# Reading an antibody interface on a Spo0A homolog

A lone cysteine, set in a strand among acidic side chains, marks the binding site on this target, a stage 0 sporulation protein A (Spo0A) homolog from Bacillota. The binder is an antibody Fv. Every structure and binding effect described here is predicted by computation, and none has been measured.

Target sequence: MSIVKKLVDVMNGSIEVETELGKETKFTLVLQHKVADNNLFLTKTDMSLVDEQQILQGKHVLLAEDNDLNAEIAITILEDMGLIVECIEDGIQCVTKMEQMPAKSYDLILMDVQMPHMDGYKATKTIRELSDEGKAHIPIVALTANAFEEDRKMAISKGMNDHIAKPIDVKKVEEVIISVLK

Starting design: VH: QVQLVESGGGVVRPGRSLRLSCAASGFGLRFVDMNWVRQAPGKGLEWVAYINRNGNQKYYRDSVKGRFTISRDDSKNTLYLQMNSLRTEDTAVYYCARGHRGHPYPYGGQSPMTVWGLGTTVTVSS VL: DIVMTQSPLSLSVTPGEPASISCRSSQSLQNSEGVNFLDWYLQKPGHSPQLLIYLVAIRQSGVPDRFSGSGSGTEYTLKISRVEAEDVGVYYCMQGLTGSPTFGQGTKLEIK

Predicted starting complex, target first:
Amino acid sequence: MSIVKKLVDVMNGSIEVETELGKETKFTLVLQHKVADNNLFLTKTDMSLVDEQQILQGKHVLLAEDNDLNAEIAITILEDMGLIVECIEDGIQCVTKMEQMPAKSYDLILMDVQMPHMDGYKATKTIRELSDEGKAHIPIVALTANAFEEDRKMAISKGMNDHIAKPIDVKKVEEVIISVLK
Amino acid sequence: QVQLVESGGGVVRPGRSLRLSCAASGFGLRFVDMNWVRQAPGKGLEWVAYINRNGNQKYYRDSVKGRFTISRDDSKNTLYLQMNSLRTEDTAVYYCARGHRGHPYPYGGQSPMTVWGLGTTVTVSS
Amino acid sequence: DIVMTQSPLSLSVTPGEPASISCRSSQSLQNSEGVNFLDWYLQKPGHSPQLLIYLVAIRQSGVPDRFSGSGSGTEYTLKISRVEAEDVGVYYCMQGLTGSPTFGQGTKLEIK
């Protein structure tokens, strides 16, 4: 609850909690100052929903993206979700960083597979072959051009955990990242 | 298209002030930490000042503390260095430089300076 | 301040031959997590500095793979496996451990 209350306080709102046994929990959020504001919510609350959103808070993301606009969009979305984002520029940098850094320095890699001269799939293969098991099994999510199932299957066949299509959608990003961090 | 362009350099007498500007294009300044680095004629590189993305953390080399102020205006995509009480030893080419996009490192330390400006010359002489 | 000492200060190399530049710090650049905060920059004649290598061994995008970095603690090395004419300039190491980064004095590389 304190994490959820802290987030609502940052947005100048209030929160009410409603629960029903064996059912999902609802949070009622009152937001007073947003441009597209909804001023009042009254919903039921479930601690399992709070636990899922807490999964994201303070997690460290390594973003491999060479395009400044794409990186800025991703950083904005991910930071708004409570994530800490470091950006690097290609797959070779990603591999070298994973080899060099302590295990558990990062919780997740977001890998753009559309960069010119891109080795995102090759970088993933190399990371999966690292001898340190904590590094080799890090969640890796592909950033792809399309949301088609064959794009997801391609990413998984290359050793990634899931994919997110560009342009990045906030709700989809949140769902995928929570799913791979569970 | 990523570029940093400094301006505001010139020739001034000791004790005077100058304000340097660093205009960023091709990226949003609000996504990066920023530095000023200077190079005296015939000398090596010397770090001068740092400001983080949020503008709430600033560091200065000891020799400029109290005289120089780093600031940023993200709405204008511009970094500034206000230089007061200039001394002859402040004569240098001044570069602005940006760090990595996003949070520099989860493990601490300073981001490397990934993009450098063209430089602007400050000459302090009688 | 952490003092960064480079050697040699000047280096003249036949094209195609290797080059090696050392950087020593007055105190360890390694933090409590074991990460070493040492970067390398090149300033070509008449140009602004450019990043070559950061965190000891990570090459910046566009930097040829003939450049490599190594070291830990207080001792670091930049190597060029085969020097080319475009590699001419002054090389600087820099520590990024503290809030007040410091550069080495520079190593000038020239072609014989």

HC and LC denote the binder's heavy and light chains, each numbered sequentially rather than by an antibody scheme. Each candidate is made from the best design so far and compared with it.

## 1. HC p.Phe27Arg

HC Phe27, in CDR-H1, only grazes target Asp68 and Glu72. Is p.Phe27Arg harmful or helpful?

Harmful, by prediction, so the starting design stays. The arginine forms a salt bridge with target Glu72 and rests against Asp68 and Leu69. HC Arg30 and Phe31 also gain contacts, but HC Gly28 and Arg101 each lose a hydrogen bond. A phenylalanine here often supports the fold of CDR-H1, which may matter more than pairing charges with this acidic helix.

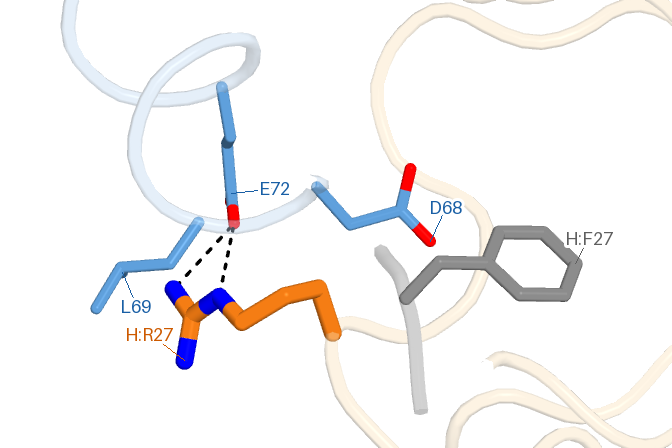
HC p.Phe27Arg, with the old side chain in gray, the new one in orange, and target Asp68, Leu69 and Glu72 in blue. Dashes in these pictures mark polar contacts in a single prediction; the discussion ignores those that don't recur across predictions.

## 2. HC p.Gly102His

HC Gly102, in CDR-H3, lies just within reach of target Ile75 and Val85. Is binding gained or reduced with p.Gly102His?

Reduced, in the model, and the glycine stays. The histidine merely brushes target Val85, Glu86 and Cys87. HC His100 gains a hydrogen bond to the target Cys87 backbone, while HC Pro106 loses its packing against target Tyr106. The loop may need glycine's small size or backbone freedom.

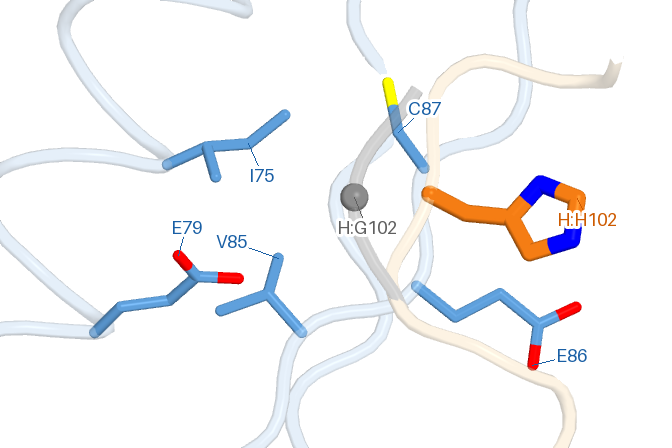
HC p.Gly102His near target Ile75, Val85, Glu86 and Cys87.

## 3. HC p.Gly28His

HC Gly28, in CDR-H1, hydrogen-bonds through its backbone to target Glu72. How would you characterise the impact of p.Gly28His on the bound state?

The bound state is predicted to be stabilised, and the mutation is carried forward. Histidine keeps the backbone bond, adds another hydrogen bond to target Glu72 and leans against it. A polar ring suits a carboxylate, and this probably outweighs the contacts HC Tyr107 loses with target Lys97 and Met101.

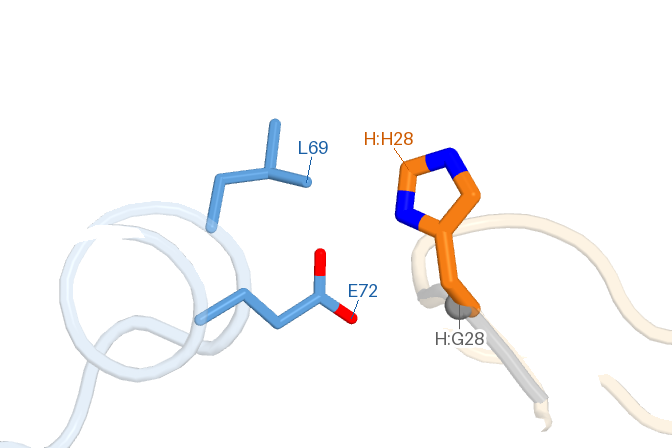
HC p.Gly28His beside target Leu69 and Glu72, with the old binder laid onto the new pose.

## 4. LC p.Tyr54Arg

LC Tyr54, a framework residue, lies against target Gln93 and hydrogen-bonds to it. Is it true that p.Tyr54Arg would impair recognition of the target?

True, recognition is expected to suffer, so the tyrosine stays. Arginine loses both interactions and only skims target Cys87, Ile88 and Gln93. A rigid aromatic side chain seems to fit here better than a flexible, charged one.

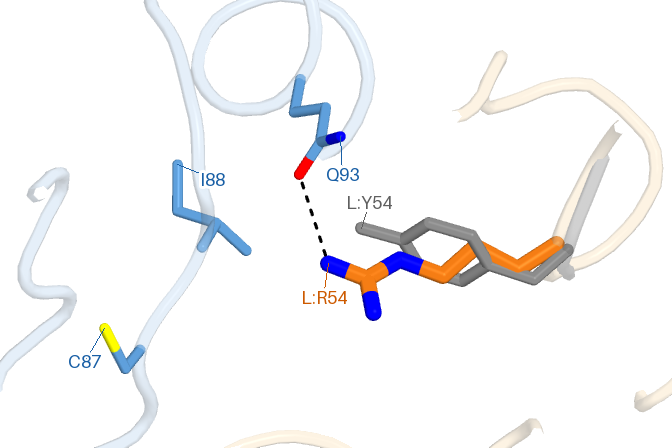
LC p.Tyr54Arg near target Cys87, Ile88 and Gln93, with the old binder laid onto the new pose.

## 5. HC p.Arg101Pro + LC p.Gln60Lys

HC Arg101, in CDR-H3, forms a salt bridge with target Asp68, sits against Asp68, Ala71 and Cys87, and hydrogen-bonds to the backbones of Glu65 and Cys87. LC Gln60, in CDR-L2, hydrogen-bonds to target Glu89. What is the binding outcome of changing both?

Improved binding is predicted, and both mutations are carried forward. The pose shifts, leaving the proline in light contact with target Asp68, Ile75 and Cys87. The lysine lies along target Glu89 and forms a salt bridge with it, the LC Ser61 backbone bonds to that same glutamate, and HC Tyr107 recovers its contacts with target Lys97 and Met101. LC Tyr54 loses its packing against target Gln93.

The new charge pair and a stiffer CDR-H3 may together repay the arginine's lost contacts, but neither mutation is tested alone.

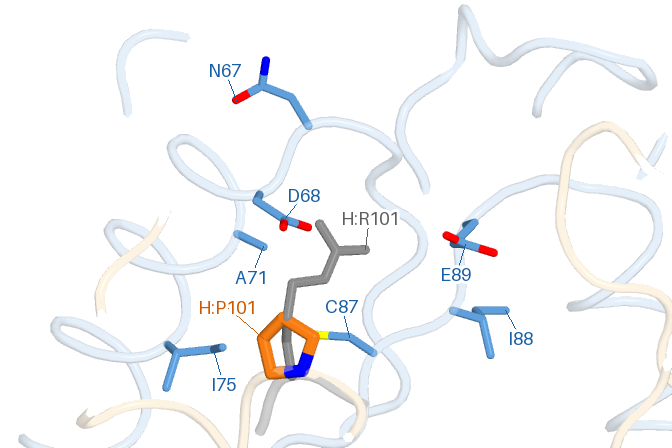
HC p.Arg101Pro among target Asp68, Ala71, Ile75 and Cys87.

## 6. HC p.Phe31Arg

HC Phe31, in CDR-H1, rests on Glu72 and Ile75 of the target's acidic helix. Is p.Phe31Arg harmful or helpful?

Very harmful, according to the prediction, and it is set aside. The arginine still meets target Glu72, hydrogen-bonds to Thr76 and forms a salt bridge with Glu79, but it no longer covers Ile75. The polar gains apparently cannot replace an aromatic ring on that hydrophobic side chain.

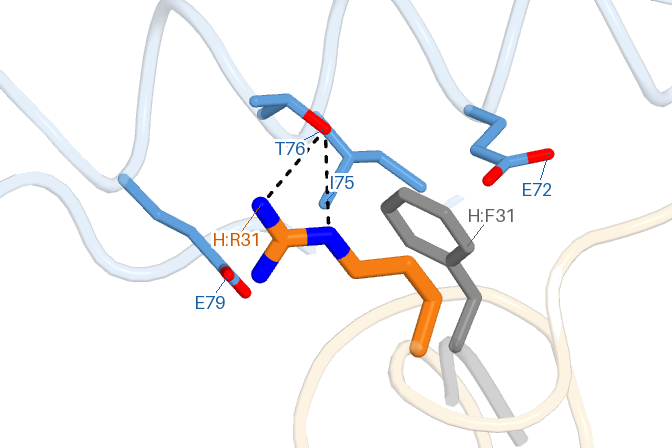
HC p.Phe31Arg with target Glu72, Ile75, Thr76 and Glu79.

## 7. HC p.Phe27Lys + LC p.Glu33Trp

HC Phe27 makes faint contact with target Asp68, Leu69 and Glu72, as does LC Glu33, in CDR-L1, with target Pro102. Is binding gained or reduced with this pair of mutations?

Greatly reduced, in the model, and neither is kept. The lysine forms a salt bridge with target Asp68 and the tryptophan settles against target Pro102 and Ser105, while LC Lys60 loses its packing against target Glu89. Removing HC Phe27 may again disturb its loop, although the bulky tryptophan could share the blame.

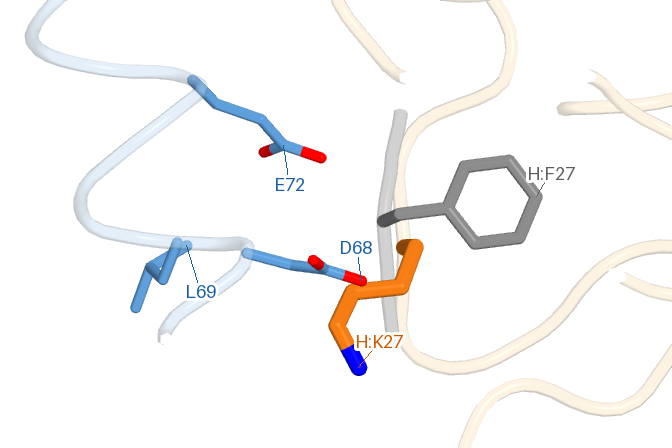
HC p.Phe27Lys beside target Asp68, Leu69 and Glu72.

## 8. LC p.Val35Ile

LC Val35, in CDR-L1, sits against target Met101. What impact does p.Val35Ile have on the bound state?

Its computed stability is essentially unaltered, so the valine stays. Isoleucine keeps the contact with target Met101 and also reaches Pro102. This nonpolar stretch of loop seems to accept either branched side chain.

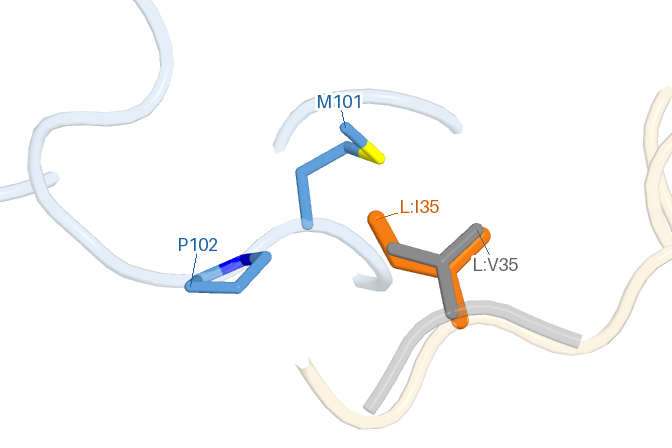
LC p.Val35Ile next to target Met101 and Pro102.

## 9. HC p.Phe31Pro

The ring of HC Phe31 covers target Glu72 and Ile75. Is it true that p.Phe31Pro would impair recognition?

True, and the predicted loss is large, so the phenylalanine stays. Proline reaches target Glu72 but not Ile75. HC His100 gains contacts with target Cys87, while HC Tyr107 loses its bond to target Lys97 and LC Ile58 its packing against target Gln100. Both replacements at HC position 31 give up target Ile75, which suggests a shared cause, though proline may also distort the loop.

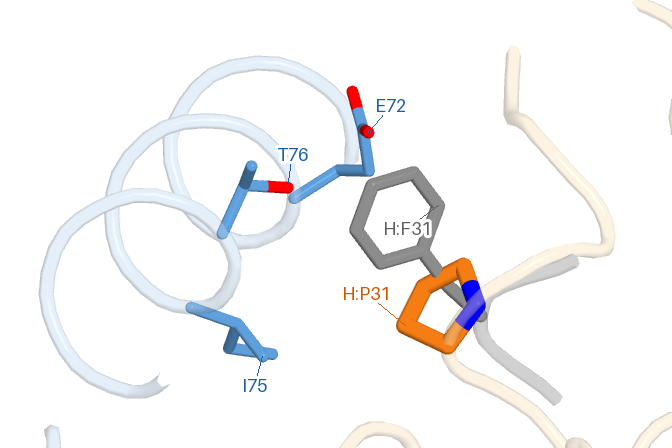
HC p.Phe31Pro with target Glu72, Ile75 and Thr76.

## 10. HC p.His100Pro

HC His100, in CDR-H3, has only marginal contact with target Cys87. How would you characterise the binding outcome of p.His100Pro?

Binding is predicted to improve, and the mutation is carried forward. The proline's own contact is just as slight, but neighbouring HC Pro101 now nestles against target Cys87. Consecutive prolines restrict the backbone and may hold the loop in a shape that suits the target strand.

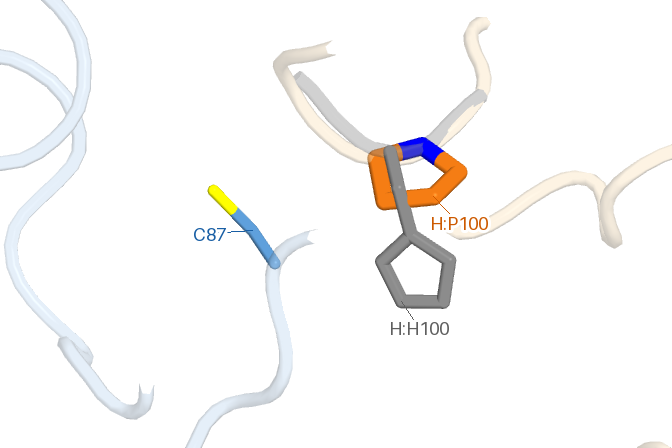
HC p.His100Pro near target Cys87.

## 11. HC p.His103Tyr + LC p.Ala57Gln

HC His103, in CDR-H3, lies against target Ile84 and shares a backbone-to-backbone hydrogen bond with Val85. LC Ala57, in CDR-L2, grazes target Thr96 and Gln100. Is this pair of mutations harmful or helpful?

Neither, by prediction, and the pair is not kept. Tyrosine preserves both of the histidine's interactions. The glutamine now presses on target Thr96 and HC Pro101 on target Ile75, but HC Tyr105 loses its packing against target Glu86. The mutations may each be neutral, or their effects may cancel.

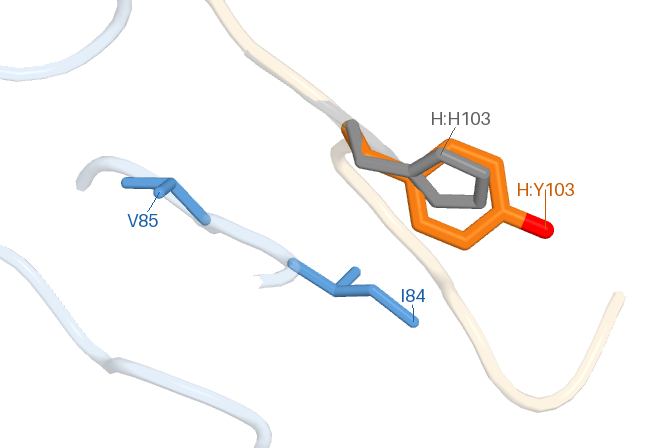
HC p.His103Tyr alongside target Ile84 and Val85.

## 12. HC p.Phe27Arg

HC Phe27 still only brushes target Asp68, Leu69 and Glu72, but the binder now carries HC His28, Pro100 and Pro101 and LC Lys60. Is binding gained or reduced with p.Phe27Arg in this setting?

Reduced, in the model, and the phenylalanine stays. Arginine lies against both target Asp68 and Glu72 and forms salt bridges with them. These contacts do not explain the decline, which again suggests a structural role for the phenylalanine.

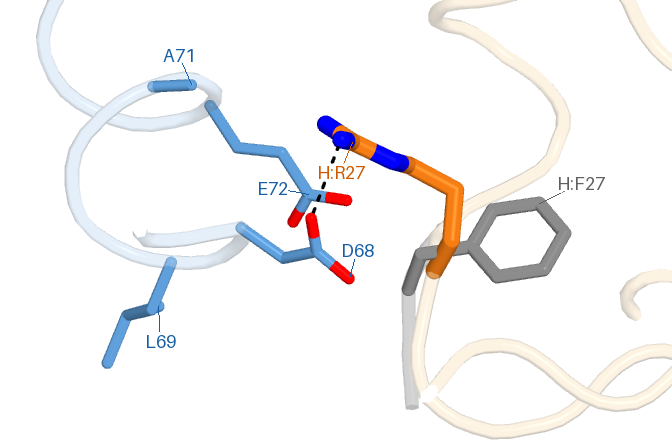
HC p.Phe27Arg with target Asp68, Leu69, Ala71 and Glu72.

## 13. HC p.Tyr105Phe

HC Tyr105, in CDR-H3, leans on target Glu86. How does p.Tyr105Phe affect the bound state?

The bound state is predicted to be about as stable as before, so the tyrosine stays. Phenylalanine makes the same contact, implying that the hydroxyl contributes little.

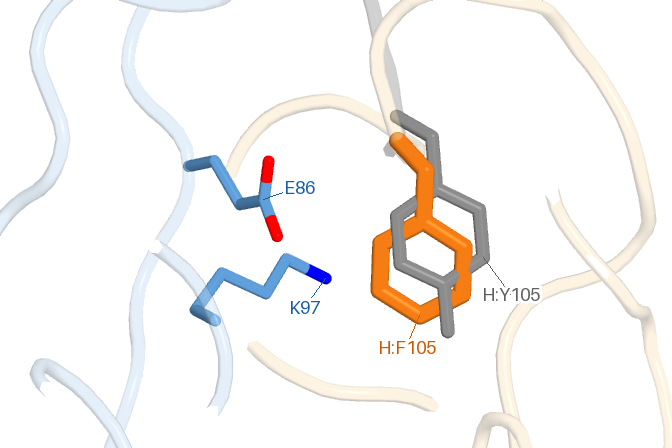
HC p.Tyr105Phe near target Glu86 and Lys97.

## 14. HC p.Pro100Leu + LC p.Tyr54Lys

HC Pro100 lightly touches target Cys87, and LC Tyr54 hydrogen-bonds to target Gln93. Is it true that these mutations would impair recognition?

True, recognition is expected to be severely impaired, and neither is kept. Leucine still grazes target Cys87, and lysine keeps a hydrogen bond to target Gln93. However, HC Pro101, HC Pro106 and LC Lys60 lose their packing against target Cys87, Tyr106 and Glu89, respectively. A looser CDR-H3 and the missing aromatic ring are both plausible causes, and this candidate cannot separate them.

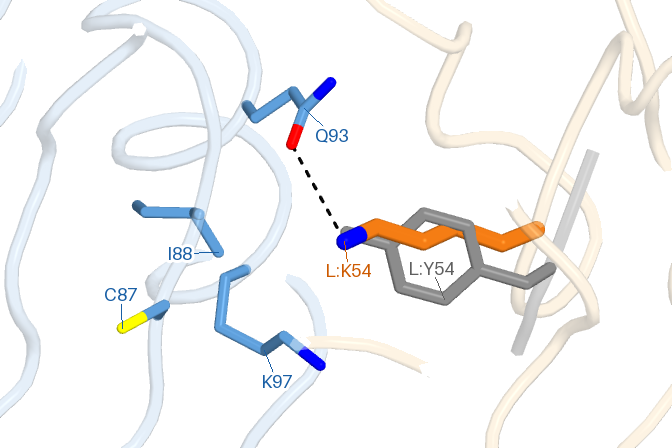
LC p.Tyr54Lys among target Cys87, Ile88, Gln93 and Lys97.

## The resulting design

The best design overall is candidate 10, which carries HC p.Gly28His + HC p.His100Pro + HC p.Arg101Pro + LC p.Gln60Lys. It is predicted to bind far better than the start, and its interface is modelled with confidence.

Final design: VH: QVQLVESGGGVVRPGRSLRLSCAASGFHLRFVDMNWVRQAPGKGLEWVAYINRNGNQKYYRDSVKGRFTISRDDSKNTLYLQMNSLRTEDTAVYYCARGPPGHPYPYGGQSPMTVWGLGTTVTVSS VL: DIVMTQSPLSLSVTPGEPASISCRSSQSLQNSEGVNFLDWYLQKPGHSPQLLIYLVAIRKSGVPDRFSGSGSGTEYTLKISRVEAEDVGVYYCMQGLTGSPTFGQGTKLEIK

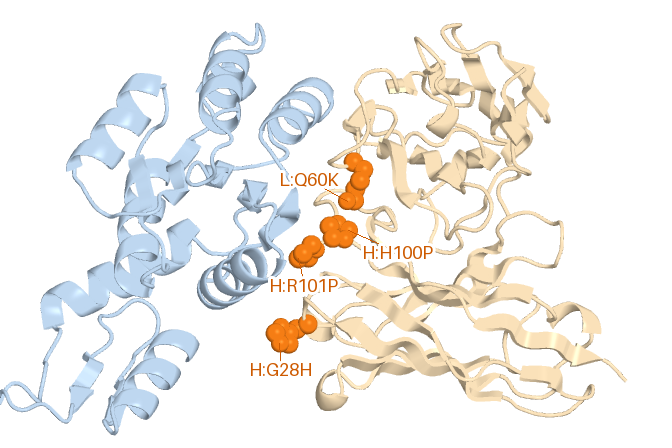
The whole final complex, with the target in pale blue, the binder in pale orange and the side chains that differ from the start as orange spheres.

## What this target wants from a binder

On the acidic helix, the predictions favor a hydrogen-bonding histidine at HC position 28 for target Glu72 and a hydrophobic ring at HC position 31 over target Ile75. HC Arg53 and Arg98 supply salt bridges to target Glu79 and Asp68, though neither is varied.

Along the strand bearing target Cys87, they favor prolines at HC positions 100 and 101, followed by glycine. HC position 103 bonds through its backbone to target Val85 and appears to accept histidine or tyrosine, while tyrosine or phenylalanine serves at HC position 105.

On the light chain, they favor Tyr54 at target Gln93, a branched nonpolar residue at position 35 against target Met101, and a positive Lys60 at target Glu89, whose benefit is seen only together with HC Pro101.

The predictions argue against replacing HC Phe31, adding bulk at HC Gly102, or trading the rings of HC Phe27 and LC Tyr54 for positive charges. Even on this acidic surface, a new salt bridge is not expected to repay the loss of a well-placed aromatic residue.